Side-chain replacements in a nanobody against a LytTr domain protein

The target is a LytTr DNA-binding domain-containing protein from Sphingobacteriaceae: MKIRKDMNALIIAQEISESRNQETMRGTENHIFIRDTNVIRRLKLDDILFAEAMGDYVKLHTQEKLYAIHTKLKTVEERLPSCSFLRIHRSYIVALNKIDTFQGGSLQIGSRFLPVSDTYKKILNVRMNIL

The starting nanobody, numbered sequentially rather than by an antibody scheme: DVQLVESGGGLVQPGGSLRLSCAYSGSIYSIDAMDWYRQAPGKERELVAGIPLFGSAYADSTNYADSVKGRFTISRDSAKNTVYLQMNSLKPEDTAVYYCNAIIRWYRGDINYWGQGTQVTVSS

This is the structural model for those sequences.
């Protein structure tokens, strides 16, 4: 009982530490997993362009395909590395290195023009590394 | 992938009514909007009505071609994954194959999915 509990506690603590280390290292990892219907799918972070809130779903725009995942935008914001992704609006999170243009409170990624809320404009300007 | 199946077409007299249905399946939560188009013999396919399925920062409202305003109504039933086109006060000019269209607004441009079409014929 006592020895078995100690071993279980050590295994759980190691799993928690490993999970926390993976969470703190997510800014350096090159991928994330999503639940795509009944499939858990690996996505490269560099392939993600932006996330768009769509009711009870988040539409994740990637280079090759669109994914609609059943989650909240806040959860997506928490899981994506903040060094590479920034929330710009209640409905949008963008990959900073995928922004094509920014003008008049709107940014462009490909053929999409996304609004930037006043709350986020200052931090976006700081984060865009403008020459 | 998205699959669309239209139904509800047929022969009707002028002044009559029909309701078209479009059942959608597959990757349906990626769909931004659903449209009805029609194509009469020898003419180009034209937009009839459109409805957004989910709101977005730039999402459109329902819209109608001028030729059908006040006579046609687009609606949806999310529980049945179906979009309807209620067509009232039908005229011979409404005779066409009616197509359901699903739009996914992607960063590279829109992706369109089409149904097989359903024939509507308005004649005495």
């Amino acid at each position: 009982m006592k020895i078995r509990k100690d071993m279980n506690a050590l295994i759980i603590a190691q799993e928690i530490s490993e999970s926390r280390n993976q969470e703190t290292m997510r800014g350096t990892e090159n991928h994330i997993f999503i639940r795509d219907t009944n499939v858990i799918r690996r996505l490269k972070l560099d392939d993600i362009l932006f996330a768009e809130a769509m009711g009870d779903y988040v539409k994740l725009h990637t280079q090759e395909k669109l994914y609609a995942i059943h989650t909240k935008l806040k959860t997506v914001e928490e899981r994506l590395p903040s060094c590479s992704f920034l929330r710009i609006h209640r409905s949008y999170i963008v990959a900073l290195n995928k922004i094509d243009t920014f003008q008049g409170g709107s940014l462009q990624i490909g053929s999409r023009f996304l609004p930037v809320s006043d709350t986020y404009k200052k931090i976006l300007n700081v984060r865009m590394n403008i020459l | 992938d998205v699959q669309l199946v239209e139904s509800g077409g047929g022969l009707v007299q002028p002044g009559g009514s029909l309701r078209l249905s479009c059942a959608y399946s597959g990757s349906i939560y990626s769909i931004d909007a659903m449209d009805w188009y029609r194509q009469a013999p020898g003419k180009e396919r034209e937009l009839v009505a459109g409805i957004p399925l989910f709101g977005s920062a730039y999402a459109d409202s329902t819209n109608y071609a001028d030729s059908v305003k006040g006579r046609f109504t687009i609606s949806r039933d999310s529980a049945k994954n179906t979009v309807y086109l209620q067509m009232n006060s039908l005229k011979p000019e409404d005779t066409a194959v009616y197509y359901c269209n699903a739009i996914i607004r992607w960063y590279r441009g829109d992706i369109n999915y089409w149904g097989q079409g359903t024939q509507v014929t308005v004649s005495s």

All structures and binding effects here are computed predictions, not laboratory measurements.

Q: The binder's D32, in CDR1, forms a salt bridge with target K59 while sitting near the like-charged E52. Would D32->H hurt its predicted grip?

A: Yes, predicted binding is far weaker, with no reliable placement on the target. Histidine lacks the negative charge, so pairing with K59 probably matters more than escaping E52.

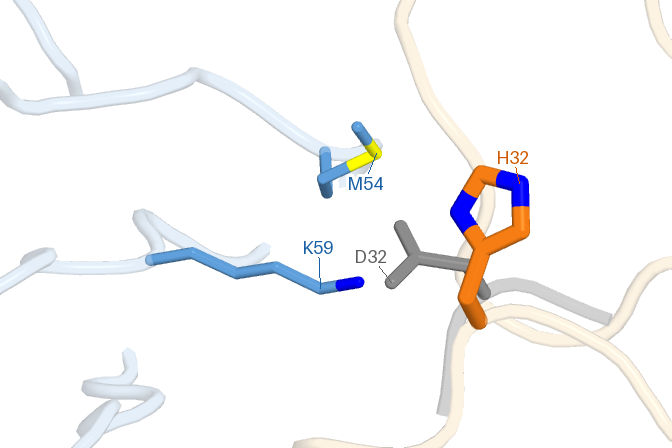
D32->H near target M54 and K59, with the old side chain gray, the new one orange and target residues blue. These views use one predicted model apiece and draw its polar contacts as dashes; the description keeps to bonds found in a majority of the models.

Q: Is a mutant with A57->L, Y107->L and G109->E predicted to give tighter binding, and so worth synthesizing? In CDR2, A57 touches target Y92 and P115. In CDR3, Y107 rests on target L49 and Q63 and hydrogen-bonds to Q63 and S111, while G109's backbone bonds to S111.

A: No, it is expected to bind much worse. No dependable pose emerges. Losing the tyrosine or crowding the glycine's position could be responsible, but the effects cannot be separated.

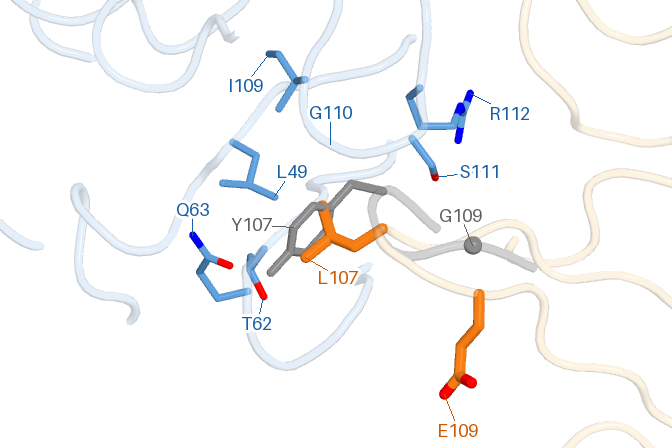
Y107->L and G109->E beside target L49, Q63 and S111.

Q: Could R105->L weaken the modelled interaction? This CDR3 arginine hydrogen-bonds to target R112 through its backbone.

A: Unlikely; modelled binding stays similar. Leucine keeps the bond, which needs no particular side chain, and also lies against R112. The starting design remains the parent sequence.

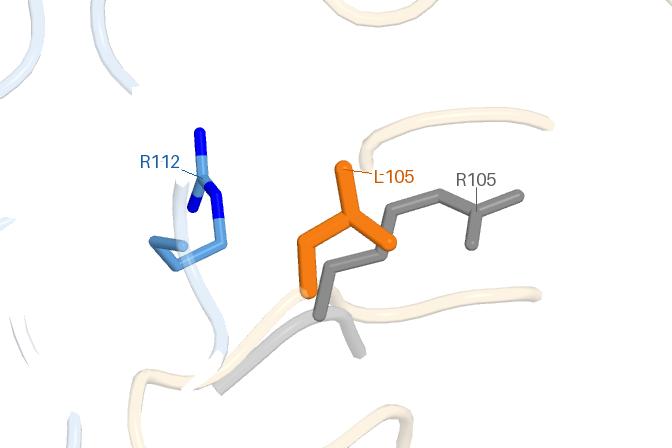
R105->L next to target R112.

Q: Which is predicted to bind more strongly, the parent sequence or a mutant with D32->Y, R108->K and G109->T? The old residues bond to target K59, the Q63 backbone and S111, respectively.

A: The parent sequence, by a wide predicted margin. The mutant has no convincing pose. Losing the salt bridge again is a plausible cause, though the CDR3 replacements may contribute.

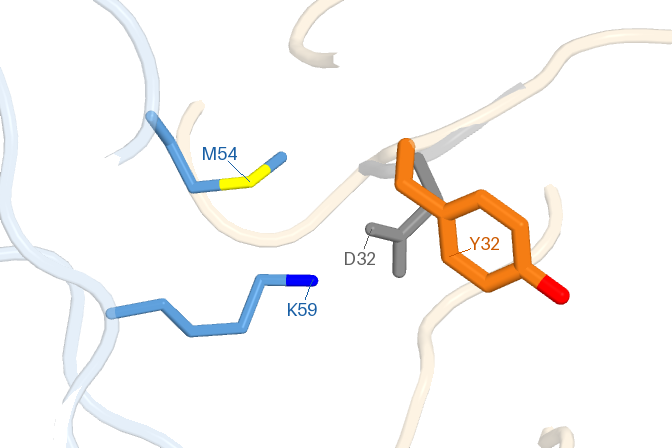
D32->Y laid onto the earlier design's pose, near target M54 and K59.

Q: Would Y29->R, F54->M and S56->A be expected to loosen the binder's hold? In CDR1, Y29 rests on target Y57. In CDR2, F54 lies against target M54, and S56 grazes E52 and Y92.

A: No, predicted binding holds steady, and the parent sequence stays. R29 still leans on Y57, the new methionine only brushes target M54 and Y57, and A56 makes no lasting contact. These positions seem fairly tolerant.

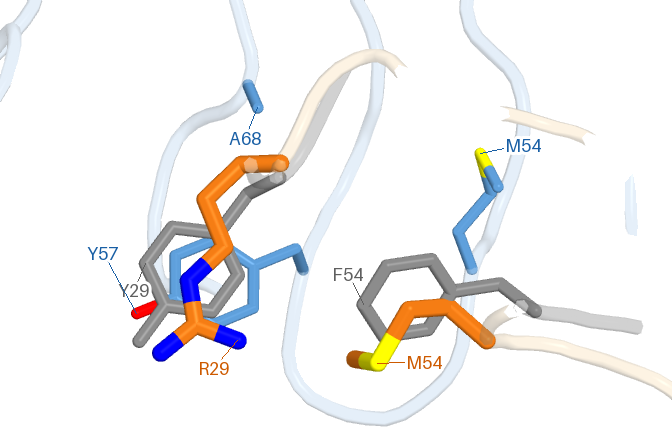
Y29->R and F54->M beside target M54, Y57 and A68.

Q: Is R108->H worth making? This CDR3 arginine hydrogen-bonds to the backbone of target Q63, in a loop.

A: No, computed binding falls sharply, and the pose becomes uncertain. Histidine is shorter and mostly uncharged, so it may serve that backbone less well than a long, positive side chain.

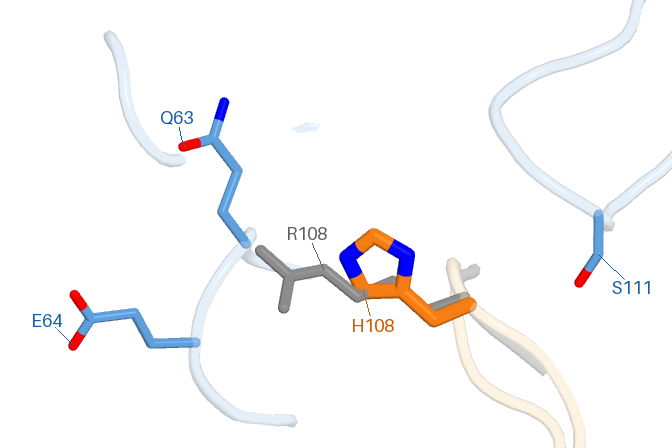
R108->H near target Q63, E64 and S111.

Q: Could I104->E, R105->S and W106->Y, all in CDR3, weaken the computed interaction? I104 grazes target L66, R105 bonds to R112, and W106 lies against E64 and L66 with a backbone bond to S111.

A: Yes, the prediction is weaker binding. Without a trustworthy pose, contacts cannot explain why. Placing a charge near the hydrophobic L66 is one possibility.

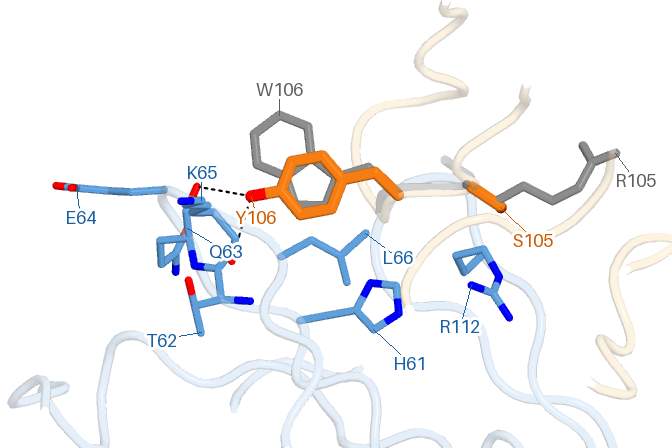
W106->Y and R105->S along target H61 to L66 and R112.

Q: How does a mutant with S30->R, I104->N and R105->H rank against the parent sequence? The backbone of S30, in CDR1, bonds to target K59, while I104 brushes L66 and R105 bonds to R112.

A: The parent sequence is predicted to bind far more strongly. The mutant finds no clear pose. Like the previous one, it makes position 104 polar, a suggestive but unproven link.

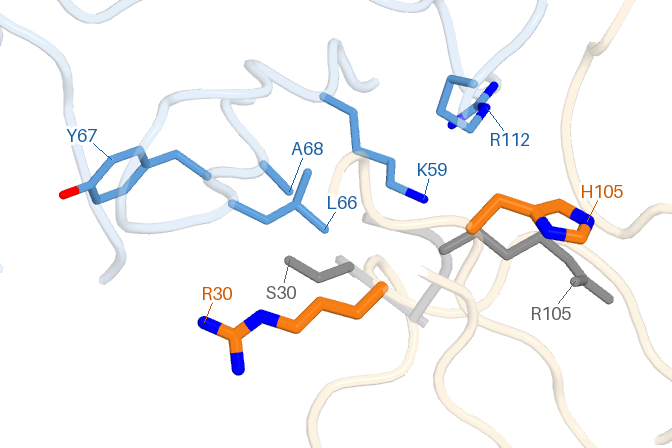
S30->R and R105->H near target K59, L66, Y67 and R112.

Q: Would S30->M, R105->L and W106->Y hurt the binder's modelled grip? The old backbones bond to target K59, R112 and S111, respectively, and the tryptophan ring meets E64 and L66.

A: No, predicted binding improves, and this becomes the parent sequence. M30 keeps its bond and adds packing against target L66 and Y67. L105 lies on R112, its backbone now bonding to K59. Y106 keeps the S111 bond, rests on K65 and L66, and hydrogen-bonds to the target backbone from T62 to K65. In CDR2, F54 trades packing on target M54 for a backbone bond to target G55, S56 settles on M54, and A57 stops resting on Y92.

Since R105->L alone changed little, methionine's hydrophobic reach and tyrosine's hydroxyl are the likelier contributors, though neither is isolated.

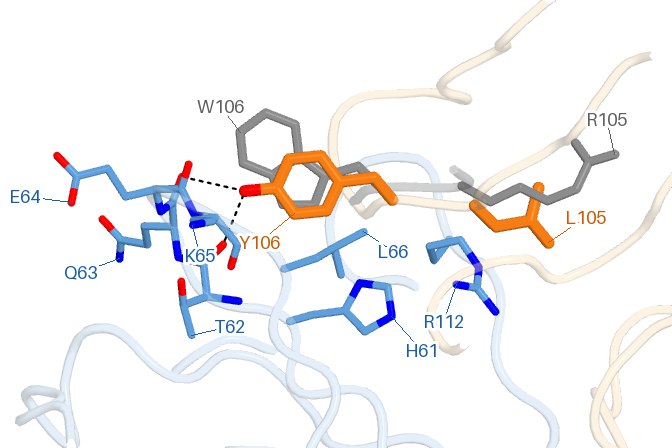
W106->Y and R105->L beside target H61 to L66 and R112.

Q: Is a mutant with Y29->F, Y107->G and R108->K worth synthesizing? Y29 touches target Y57, Y107 contacts L49, Q63 and S111, and R108 bonds to the Q63 backbone.

A: No, it is modelled as a much poorer binder. F29 still meets Y57, G107 makes backbone bonds to H61 and S111, and K108 keeps the Q63 bond while leaning on L49 and Q63. With so much retained, the missing ring at 107 is the main suspect.

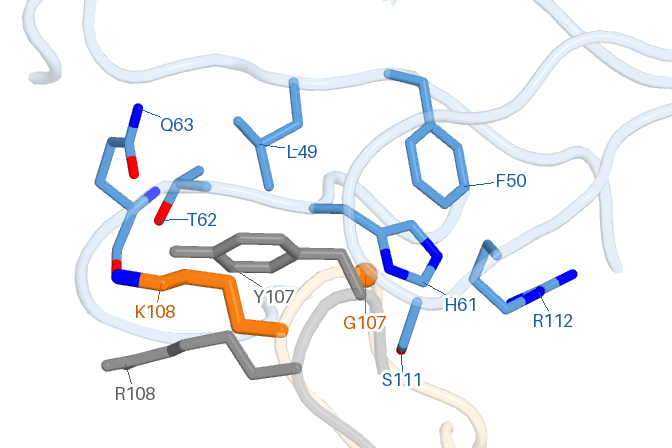
Y107->G and R108->K near target L49, F50, Q63 and S111.

Q: Could F54->P, I103->V and R108->K weaken the predicted interaction? F54's backbone pairs with target G55, I103 in CDR3 has no persistent contact, and R108 bonds to Q63.

A: Unlikely; binding is predicted to strengthen, and all three replacements enter the parent sequence. P54 only grazes target M54, while the binder's G55 takes over the pairing with target G55. V103 still has no steady partner, and K108 keeps the Q63 bond. L105 switches its bond back to R112, and Y106 gains packing on H61 but loses its Q63 bond. Proline may stiffen CDR2 usefully, but no single replacement can be credited.

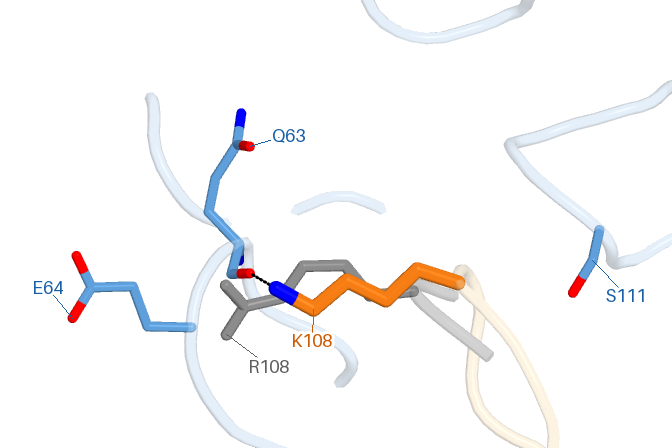
R108->K near target Q63, E64 and S111, with the old binder laid onto the new pose.

Q: Which is expected to bind more strongly, Y106->T or the parent sequence? Y106 lies against target H61, K65 and L66 and hydrogen-bonds to T62, K65 and S111.

A: The parent sequence, according to the prediction. T106 merely brushes H61, S111 and R112, and neighboring Y107 loses contacts with target F50 and H61. Threonine has a hydroxyl too, but apparently lacks the ring's reach and packing surface.

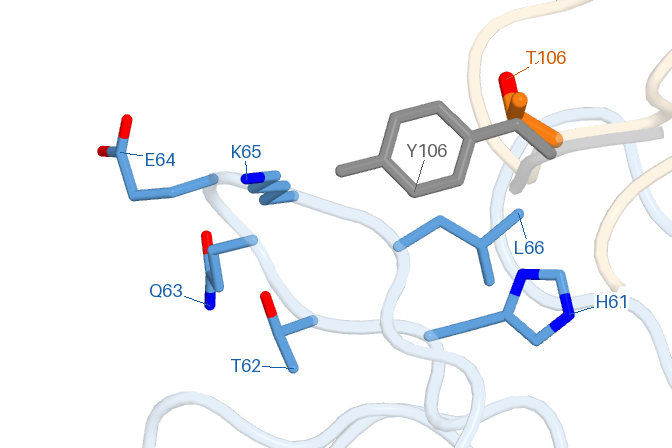
Y106->T beside target H61 to L66.

Q: Would I31->V, Y106->N and Y107->N hurt the binder's computed grip? I31, in CDR1, grazes target M54. Y106 covers target H61, K65 and L66, while Y107 covers L49, F50 and Q63.

A: Yes, expected binding drops steeply, leaving no credible pose. Asparagine can hydrogen-bond, but probably cannot replace the broad surfaces of the rings.

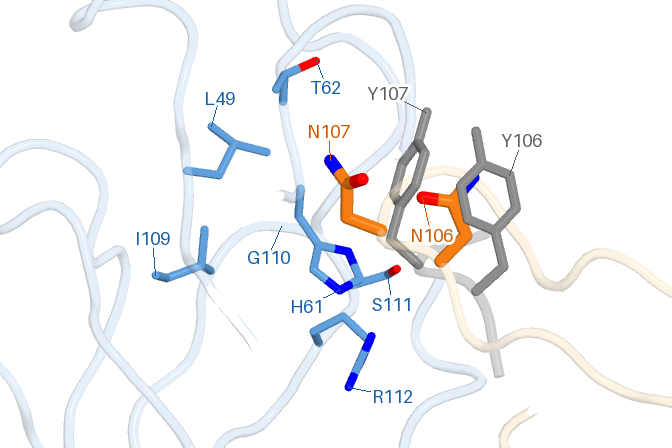
Y106->N and Y107->N near target L49, H61, T62 and S111.

Q: Is L105->K worth synthesizing? L105 rests against target R112 and bonds to it through the backbone.

A: Yes, it is predicted to bind better and becomes the parent sequence. Lysine makes the same contacts, so they do not explain the gain. Nor does positive charge alone, since arginine and leucine performed alike earlier.

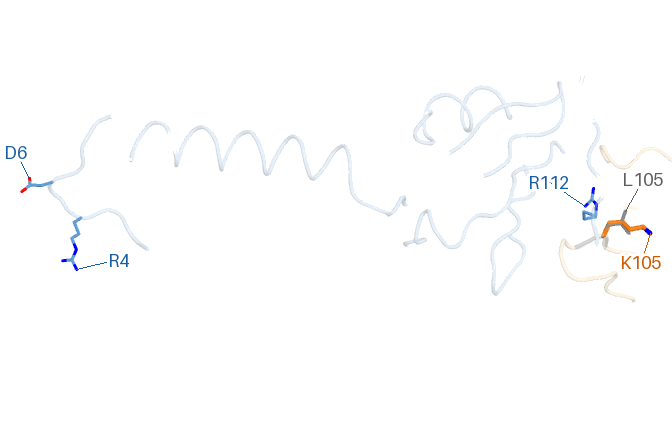
L105->K with target R4, D6 and R112.

Q: Could Y29->W, S56->Y and Y106->D weaken the predicted interaction? Y29 rests on target Y57, S56 on M54, and Y106 on H61, K65 and L66.

A: Yes, modelled binding is far weaker. W29 still meets Y57, but Y56 only skims E52 and Y92, and D106 retains just the S111 bond. CDR2 loses its backbone pairing with target A53 and G55, and Y107 leaves F50. Both added bulk at 56 and the lost ring at 106 may contribute.

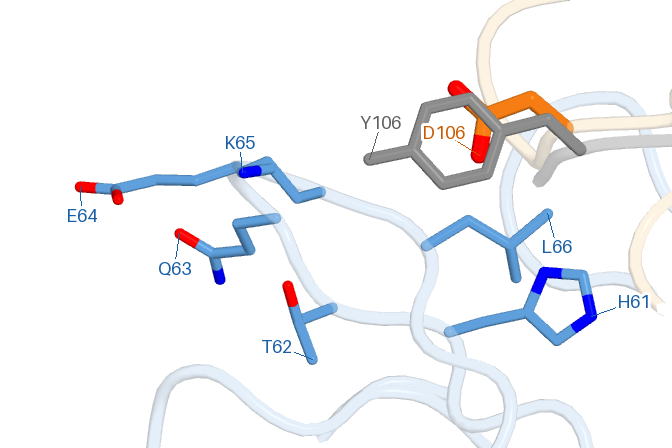
Y106->D beside target H61 to L66.

The best design carries S30->M, F54->P, I103->V, R105->K, W106->Y and R108->K. It has a confidently modelled interface and is predicted to bind far better than the start: DVQLVESGGGLVQPGGSLRLSCAYSGSIYMIDAMDWYRQAPGKERELVAGIPLPGSAYADSTNYADSVKGRFTISRDSAKNTVYLQMNSLKPEDTAVYYCNAVIKYYKGDINYWGQGTQVTVSS

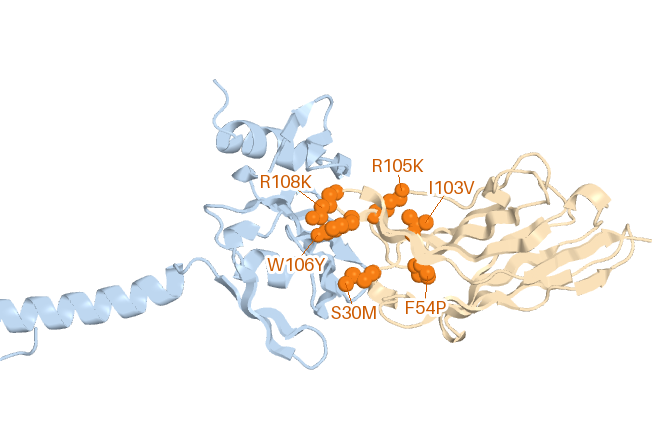
The final complex, with the target pale blue, the binder pale orange and side chains that differ from the start as orange spheres.

For this target, the predictions favor a CDR3 built around aromatic rings: Y106 against target H61, K65 and L66, and Y107 against L49, F50 and Q63. Around them, lysine is preferred at 105, and lysine or arginine suits 108, facing the Q63 backbone. In CDR1, they favor aspartate at 32 for target K59 and, less certainly, methionine at 30 for L66, Y67 and A68. In CDR2, G55 and A57 pair with the target backbone, and a small residue seems suitable at 56.

The clearest things to avoid are histidine at 32 or 108 and shrinking the ring at 106. Removing the ring at 107, making 104 polar and enlarging G109 also look unfavorable, though each appears only alongside other replacements.